# Nanobody variants against a putative quinol monooxygenase

The target is a putative quinol monooxygenase from Flavobacterium.

Target sequence: MITVTGTFTVKKNKIEEFQTGTLELQNASLNTDKGCIEYKFHQQQDAPENFFVYEIWDEMASLELHGASQHFNKFSKLLEGNLDKELDIRIYNTI

Starting nanobody, numbered sequentially along the chain: QVQLVESGGGLVQAGGSLRLSCAASGFTEVNYAMGWYRQAPGKEREFVAAIQTIFGFTYYADSVKGRFTISRDNAKNTVYLQMNSLKPEDTAVYYCAVALNNPSKRVEDVDYWGQGTQVTVSS

None of these binders has been made or assayed, so all structures and binding effects are predictions.

## 1. V30L and F57H

In the nanobody's CDR1, V30 touches the target's S76, L79 and E80; in CDR2, F57 lies against target M60, L63 and E64. What do V30L and F57H do together?

Predicted affinity decreases, and the starting design remains the parent. The variant has no reliable binding pose. Histidine may be too polar for M60 and L63, or leucine the wrong shape at 30.

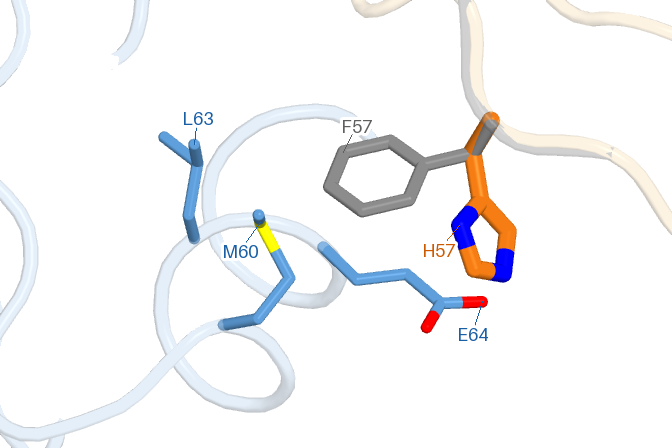
F57H by target M60, L63 and E64, with the old side chain gray, the new one orange and target residues blue. Throughout, dashed lines are the polar contacts of just the one model drawn; the text goes by what most predictions agree on, which may be fewer bonds.

## 2. E29R and N31F

CDR1's E29 touches target E80, while N31 meets target F72 and hydrogen-bonds to N73. How does a variant with E29R and N31F fare?

Predicted affinity stays about level, and the parent is kept. The nanobody adopts a different pose in which neither new residue holds a contact, so the tie says little about the original site.

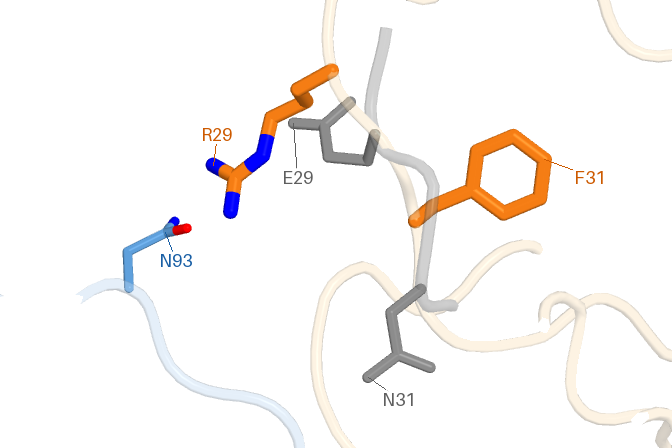
N31F and E29R near target N93, with the old binder overlaid on the new pose.

## 3. E29Y, I54V, F55R and N102Y

Binder E29 touches target E80, I54 meets F72, and F55 nestles among L63, H66, G67, F72, I89 and I91. N102, in CDR3, has no lasting contact. What follows from E29Y, I54V, F55R and N102Y?

Predicted affinity decreases, and the swaps are dropped. No dependable pose emerges. Placing a charge in F55's largely hydrophobic pocket is a plausible cause, though four simultaneous swaps cannot establish it.

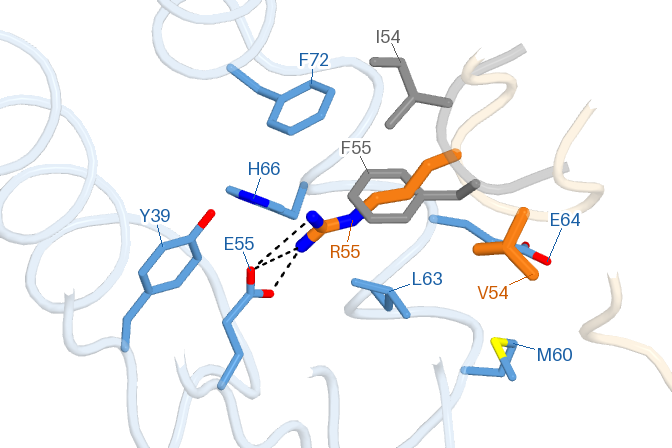
F55R and I54V amid target residues including L63, H66 and F72.

## 4. F55R

What does F55R do alone, replacing the binder's ring beside target L63, F72, I89 and I91?

This swap is enough to decrease predicted affinity, so F55 stays. The pose is again uncertain. Arginine probably pays to shed water from its charged tip and fills the pocket less well than phenylalanine.

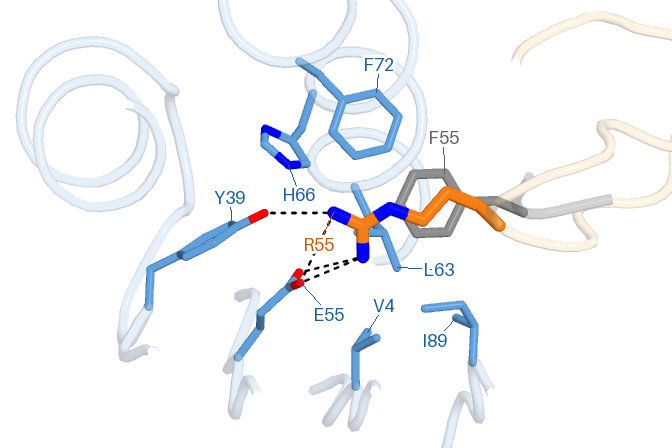
F55R with target residues including Y39, E55, L63, F72 and I89.

## 5. F57I and Y59F

Binder F57 covers target M60, L63 and E64, and nearby Y59 both touches and hydrogen-bonds to E64. What is the effect of F57I with Y59F?

There is little change in predicted affinity, and the parent stands. I57 reaches the same residues, while F59 touches E64 but lacks the hydroxyl for the bond. Binder I54 gains contact with target L87, and P103 with A68. These gains may offset a loss, or the bond may contribute little.

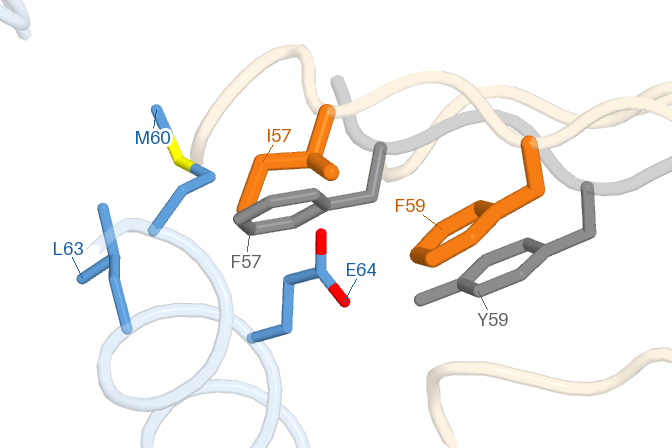
F57I and Y59F beside target M60, L63 and E64.

## 6. F55L and Y59W

Binder F55 occupies the pocket by target L63, F72, I89 and I91, and Y59 bonds to E64. How do F55L and Y59W affect binding?

With this pair, predicted affinity decreases and the parent is retained. The variant cannot be placed with confidence. Leucine may underfill the pocket, or tryptophan may be too bulky beside E64.

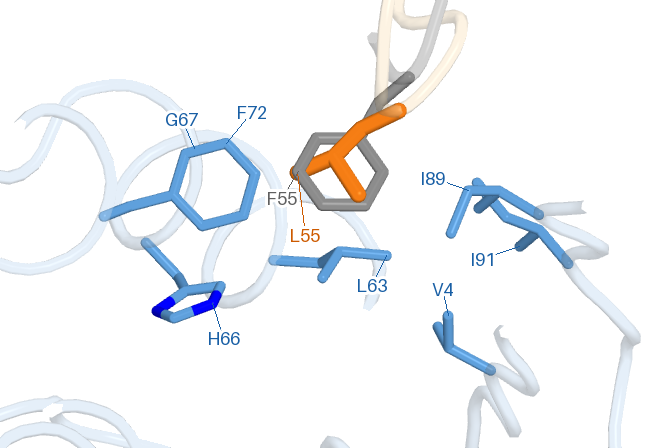
F55L among target residues including L63, F72, I89 and I91.

## 7. V30I

Binder V30 rests against target S76, L79 and E80. What happens when V30I lengthens it by one carbon?

Predicted affinity increases, and this variant becomes the parent. I30 keeps those contacts and adds a backbone hydrogen bond to E80. The extra carbon probably improves the fit near L79 while preserving valine's branching next to the backbone, which may help position the loop for that bond.

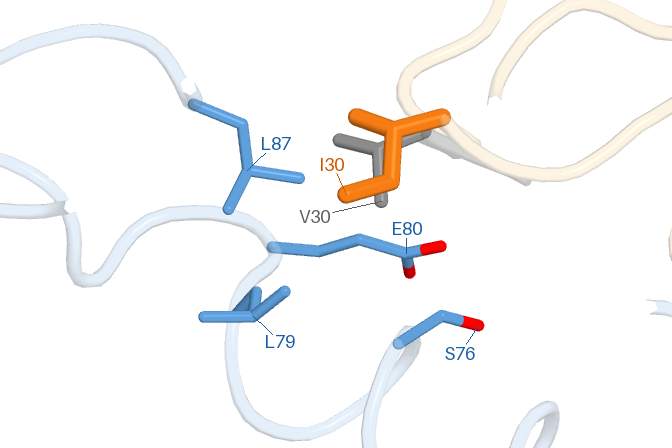
V30I with target S76, L79, E80 and L87.

## 8. I30H

Binder I30 now touches target S76, L79 and E80, with a backbone bond to E80. What does I30H do?

The swap decreases predicted affinity, so isoleucine stays. No trustworthy pose is found. A flat, polar ring probably suits the surface around L79 less well than a branched hydrocarbon.

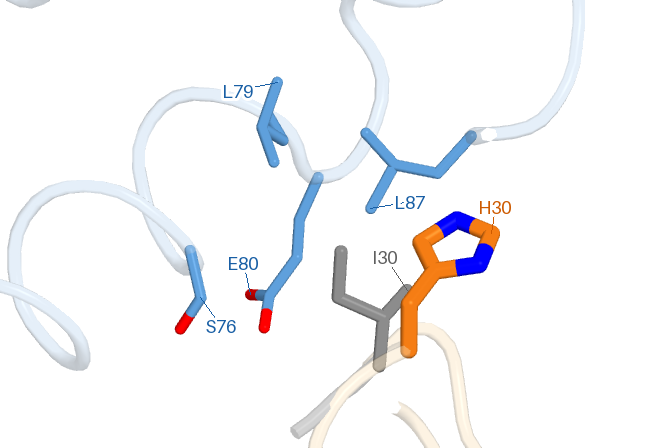
I30H overlaid on the parent's pose, near target S76, L79, E80 and L87.

## 9. I30E and Y59H

Binder I30 lies by target L79 and E80, while Y59 hydrogen-bonds to E64. Where do I30E and Y59H lead?

Predicted affinity decreases sharply, and neither swap is kept. The binding pose is unresolved. Glutamate would bring negative charge close to E80 and hydrophobic L79, and the shorter histidine may miss E64. Their separate shares are unknown.

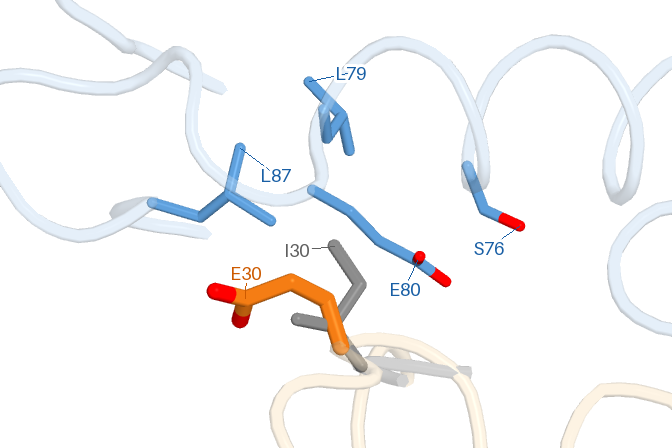
I30E beside target S76, L79, E80 and L87.

## 10. F57L and N101G

Binder F57 contacts target M60, L63 and E64, and CDR3's N101 only grazes N73 and K77. What comes of F57L with N101G?

The result is a decrease in predicted affinity, leaving the parent in place. There is no reliable pose to inspect. Isoleucine was tolerated at 57 in variant 5, so losing the ring is an incomplete explanation. Leucine's shape or a glycine-loosened CDR3 could be responsible.

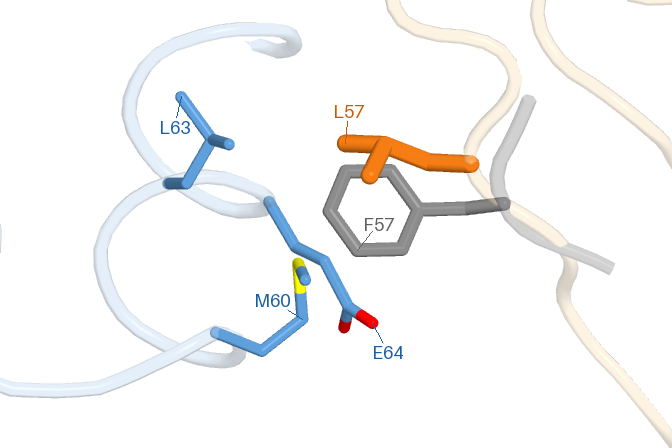
F57L next to target M60, L63 and E64.

## 11. F55I and Y59D

In this parent, F55 touches target L63, G67, F72, I89 and I91, and Y59 bonds to E64. What do F55I and Y59D bring?

Predicted affinity decreases steeply, and both swaps are discarded. The modelled pose is unreliable. Isoleucine may leave part of the pocket empty, while aspartate could repel E64, and either or both may matter.

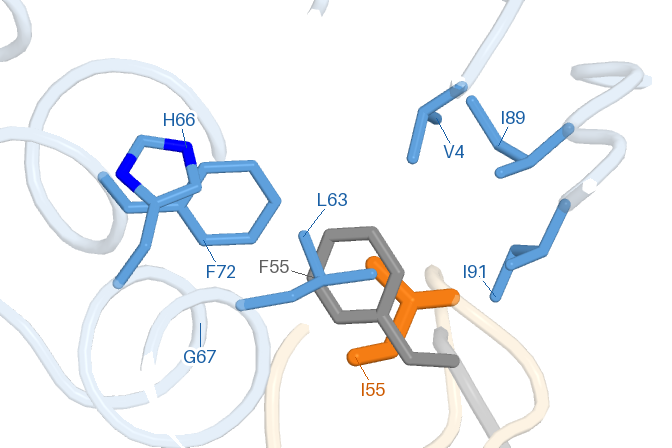
F55I among target residues including L63, F72, I89 and I91.

## 12. E29P and N102R

Binder E29 touches target E80, whereas N102 has no consistent partner. How does the parent respond to E29P and N102R?

Its predicted affinity increases, and both swaps carry forward. P29 only brushes E80, R102 lightly meets target A68, and binder F55 regains contact with H66. Removing an acid beside E80 or stiffening CDR1 might help, but these faint contacts do not reveal which swap matters.

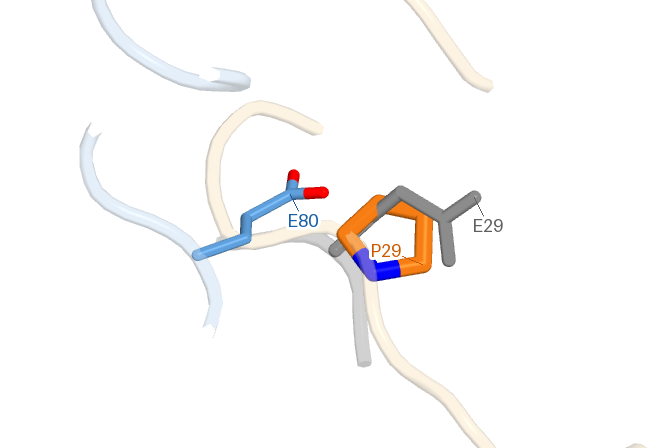
E29P beside target E80.

## 13. I30V and Y59F

Binder I30 contacts target S76, L79 and E80, and Y59 offers its hydroxyl to E64. What happens with I30V and Y59F?

A large decrease in predicted affinity follows, so the parent is unchanged. No convincing pose remains. Returning to valine undoes the gain of variant 7, but Y59F was tolerated in variant 5, so the size of the loss is unexplained. A swap's effect may depend on its background.

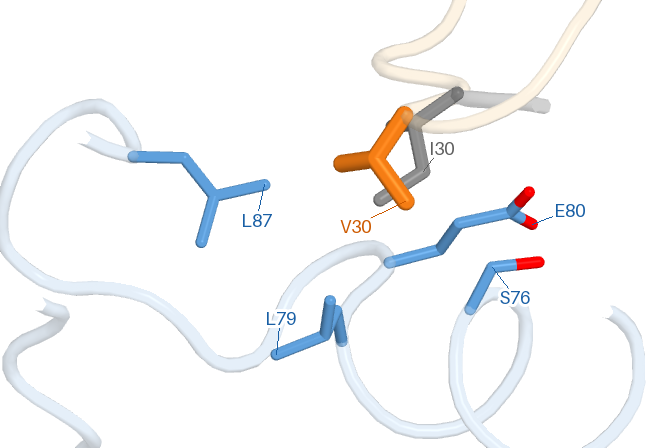
I30V with target S76, L79, E80 and L87.

## 14. I54F, N101G, P103R and K105R

Binder I54 touches target F72 and N101 now hydrogen-bonds to N73, while P103 and K105 have no stable contacts. What is the net effect of I54F, N101G, P103R and K105R?

Predicted affinity decreases, and all four are set aside. F54 reaches target F72, L87 and I89, R103 forms a salt bridge with E64, and R105 stays unengaged. However, G101 loses the bond to N73, and binder F55 loses H66. Those losses, or a more flexible CDR3, may outweigh the gains.

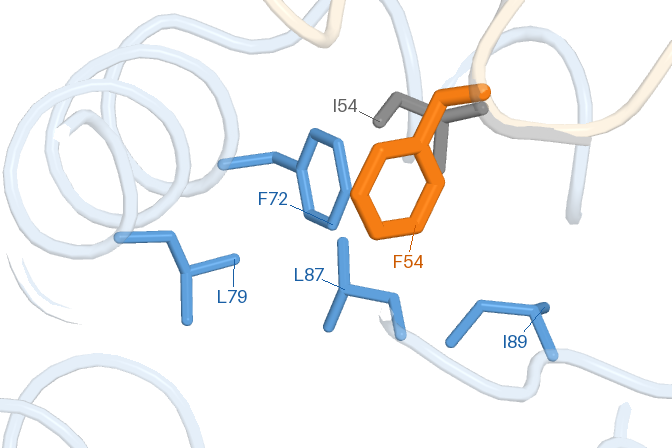
I54F near target F72, L79, L87 and I89.

## 15. A33I, Q52N, T53S and S104G

The binder's A33 (CDR1), Q52 and T53 (CDR2), and S104 (CDR3) make no sustained contact with the target. What do A33I, Q52N, T53S and S104G do?

Together they increase predicted affinity, giving a new parent. None of the new residues holds a contact either. Binder N101, however, gains a hydrogen bond to the backbone of target G67 and touches A68, while F55 loses H66. The swaps probably act indirectly by adjusting the loops, and none can be credited alone.

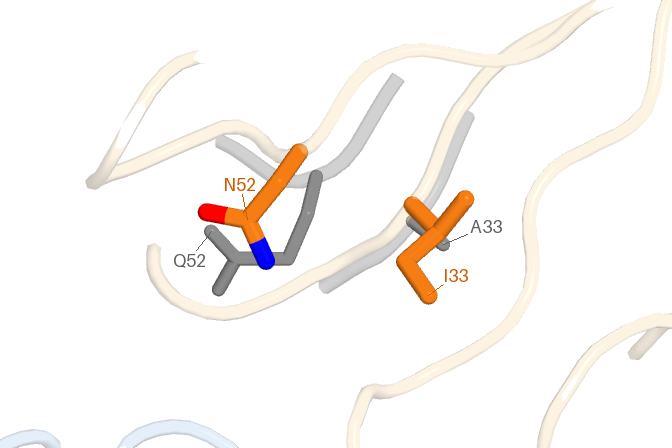
Q52N and A33I, with no target residue close enough to be drawn.

## 16. I54F

Binder I54 still rests against target F72. What does I54F do by itself?

Predicted affinity decreases, and isoleucine is retained. F54 touches target F72, L79, L87 and I89, but binder Y59 loses its hydrogen bond to E64. The larger ring may nudge CDR2 out of its preferred fit, so broader contact need not mean a better interface.

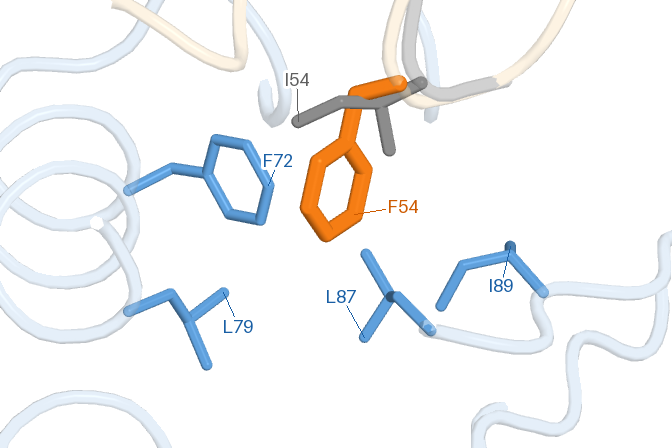
I54F with target F72, L79, L87 and I89.

## What the predictions favor

The best design is variant 15, carrying E29P, V30I, A33I, Q52N, T53S, N102R and S104G. Its predicted affinity is far above the starting design's, and its interface is modelled with moderate confidence.

Final sequence: QVQLVESGGGLVQAGGSLRLSCAASGFTPINYIMGWYRQAPGKEREFVAAINSIFGFTYYADSVKGRFTISRDNAKNTVYLQMNSLKPEDTAVYYCAVALNRPGKRVEDVDYWGQGTQVTVSS

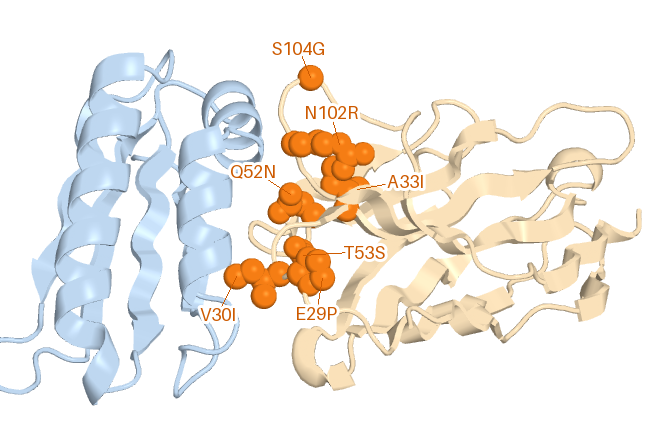
The final complex, with the target pale blue, the binder pale orange and side chains that differ from the start as orange spheres.

The predictions favor a hydrophobic center, with phenylalanine at binder position 55 against target L63, F72, I89 and I91, and isoleucine at 54 beside F72. Position 30 does best with isoleucine near target S76, L79 and E80. Position 57 suits phenylalanine over target M60 and L63, with isoleucine tolerated in one combination.

Polar contacts surround this center. Binder N31 and N101 hydrogen-bond to target G67 and N73, and Y59 to E64, although that last bond is not always needed. Binder P103 rests along target A68, S69 and Q70.

Taken alone, arginine at 55, histidine at 30 and phenylalanine at 54 each decrease predicted affinity. Evidence from combined swaps also argues, less firmly, against smaller hydrophobic residues at 55, glycine at 101, and acids at 30 or 59, where they would face the target's glutamates.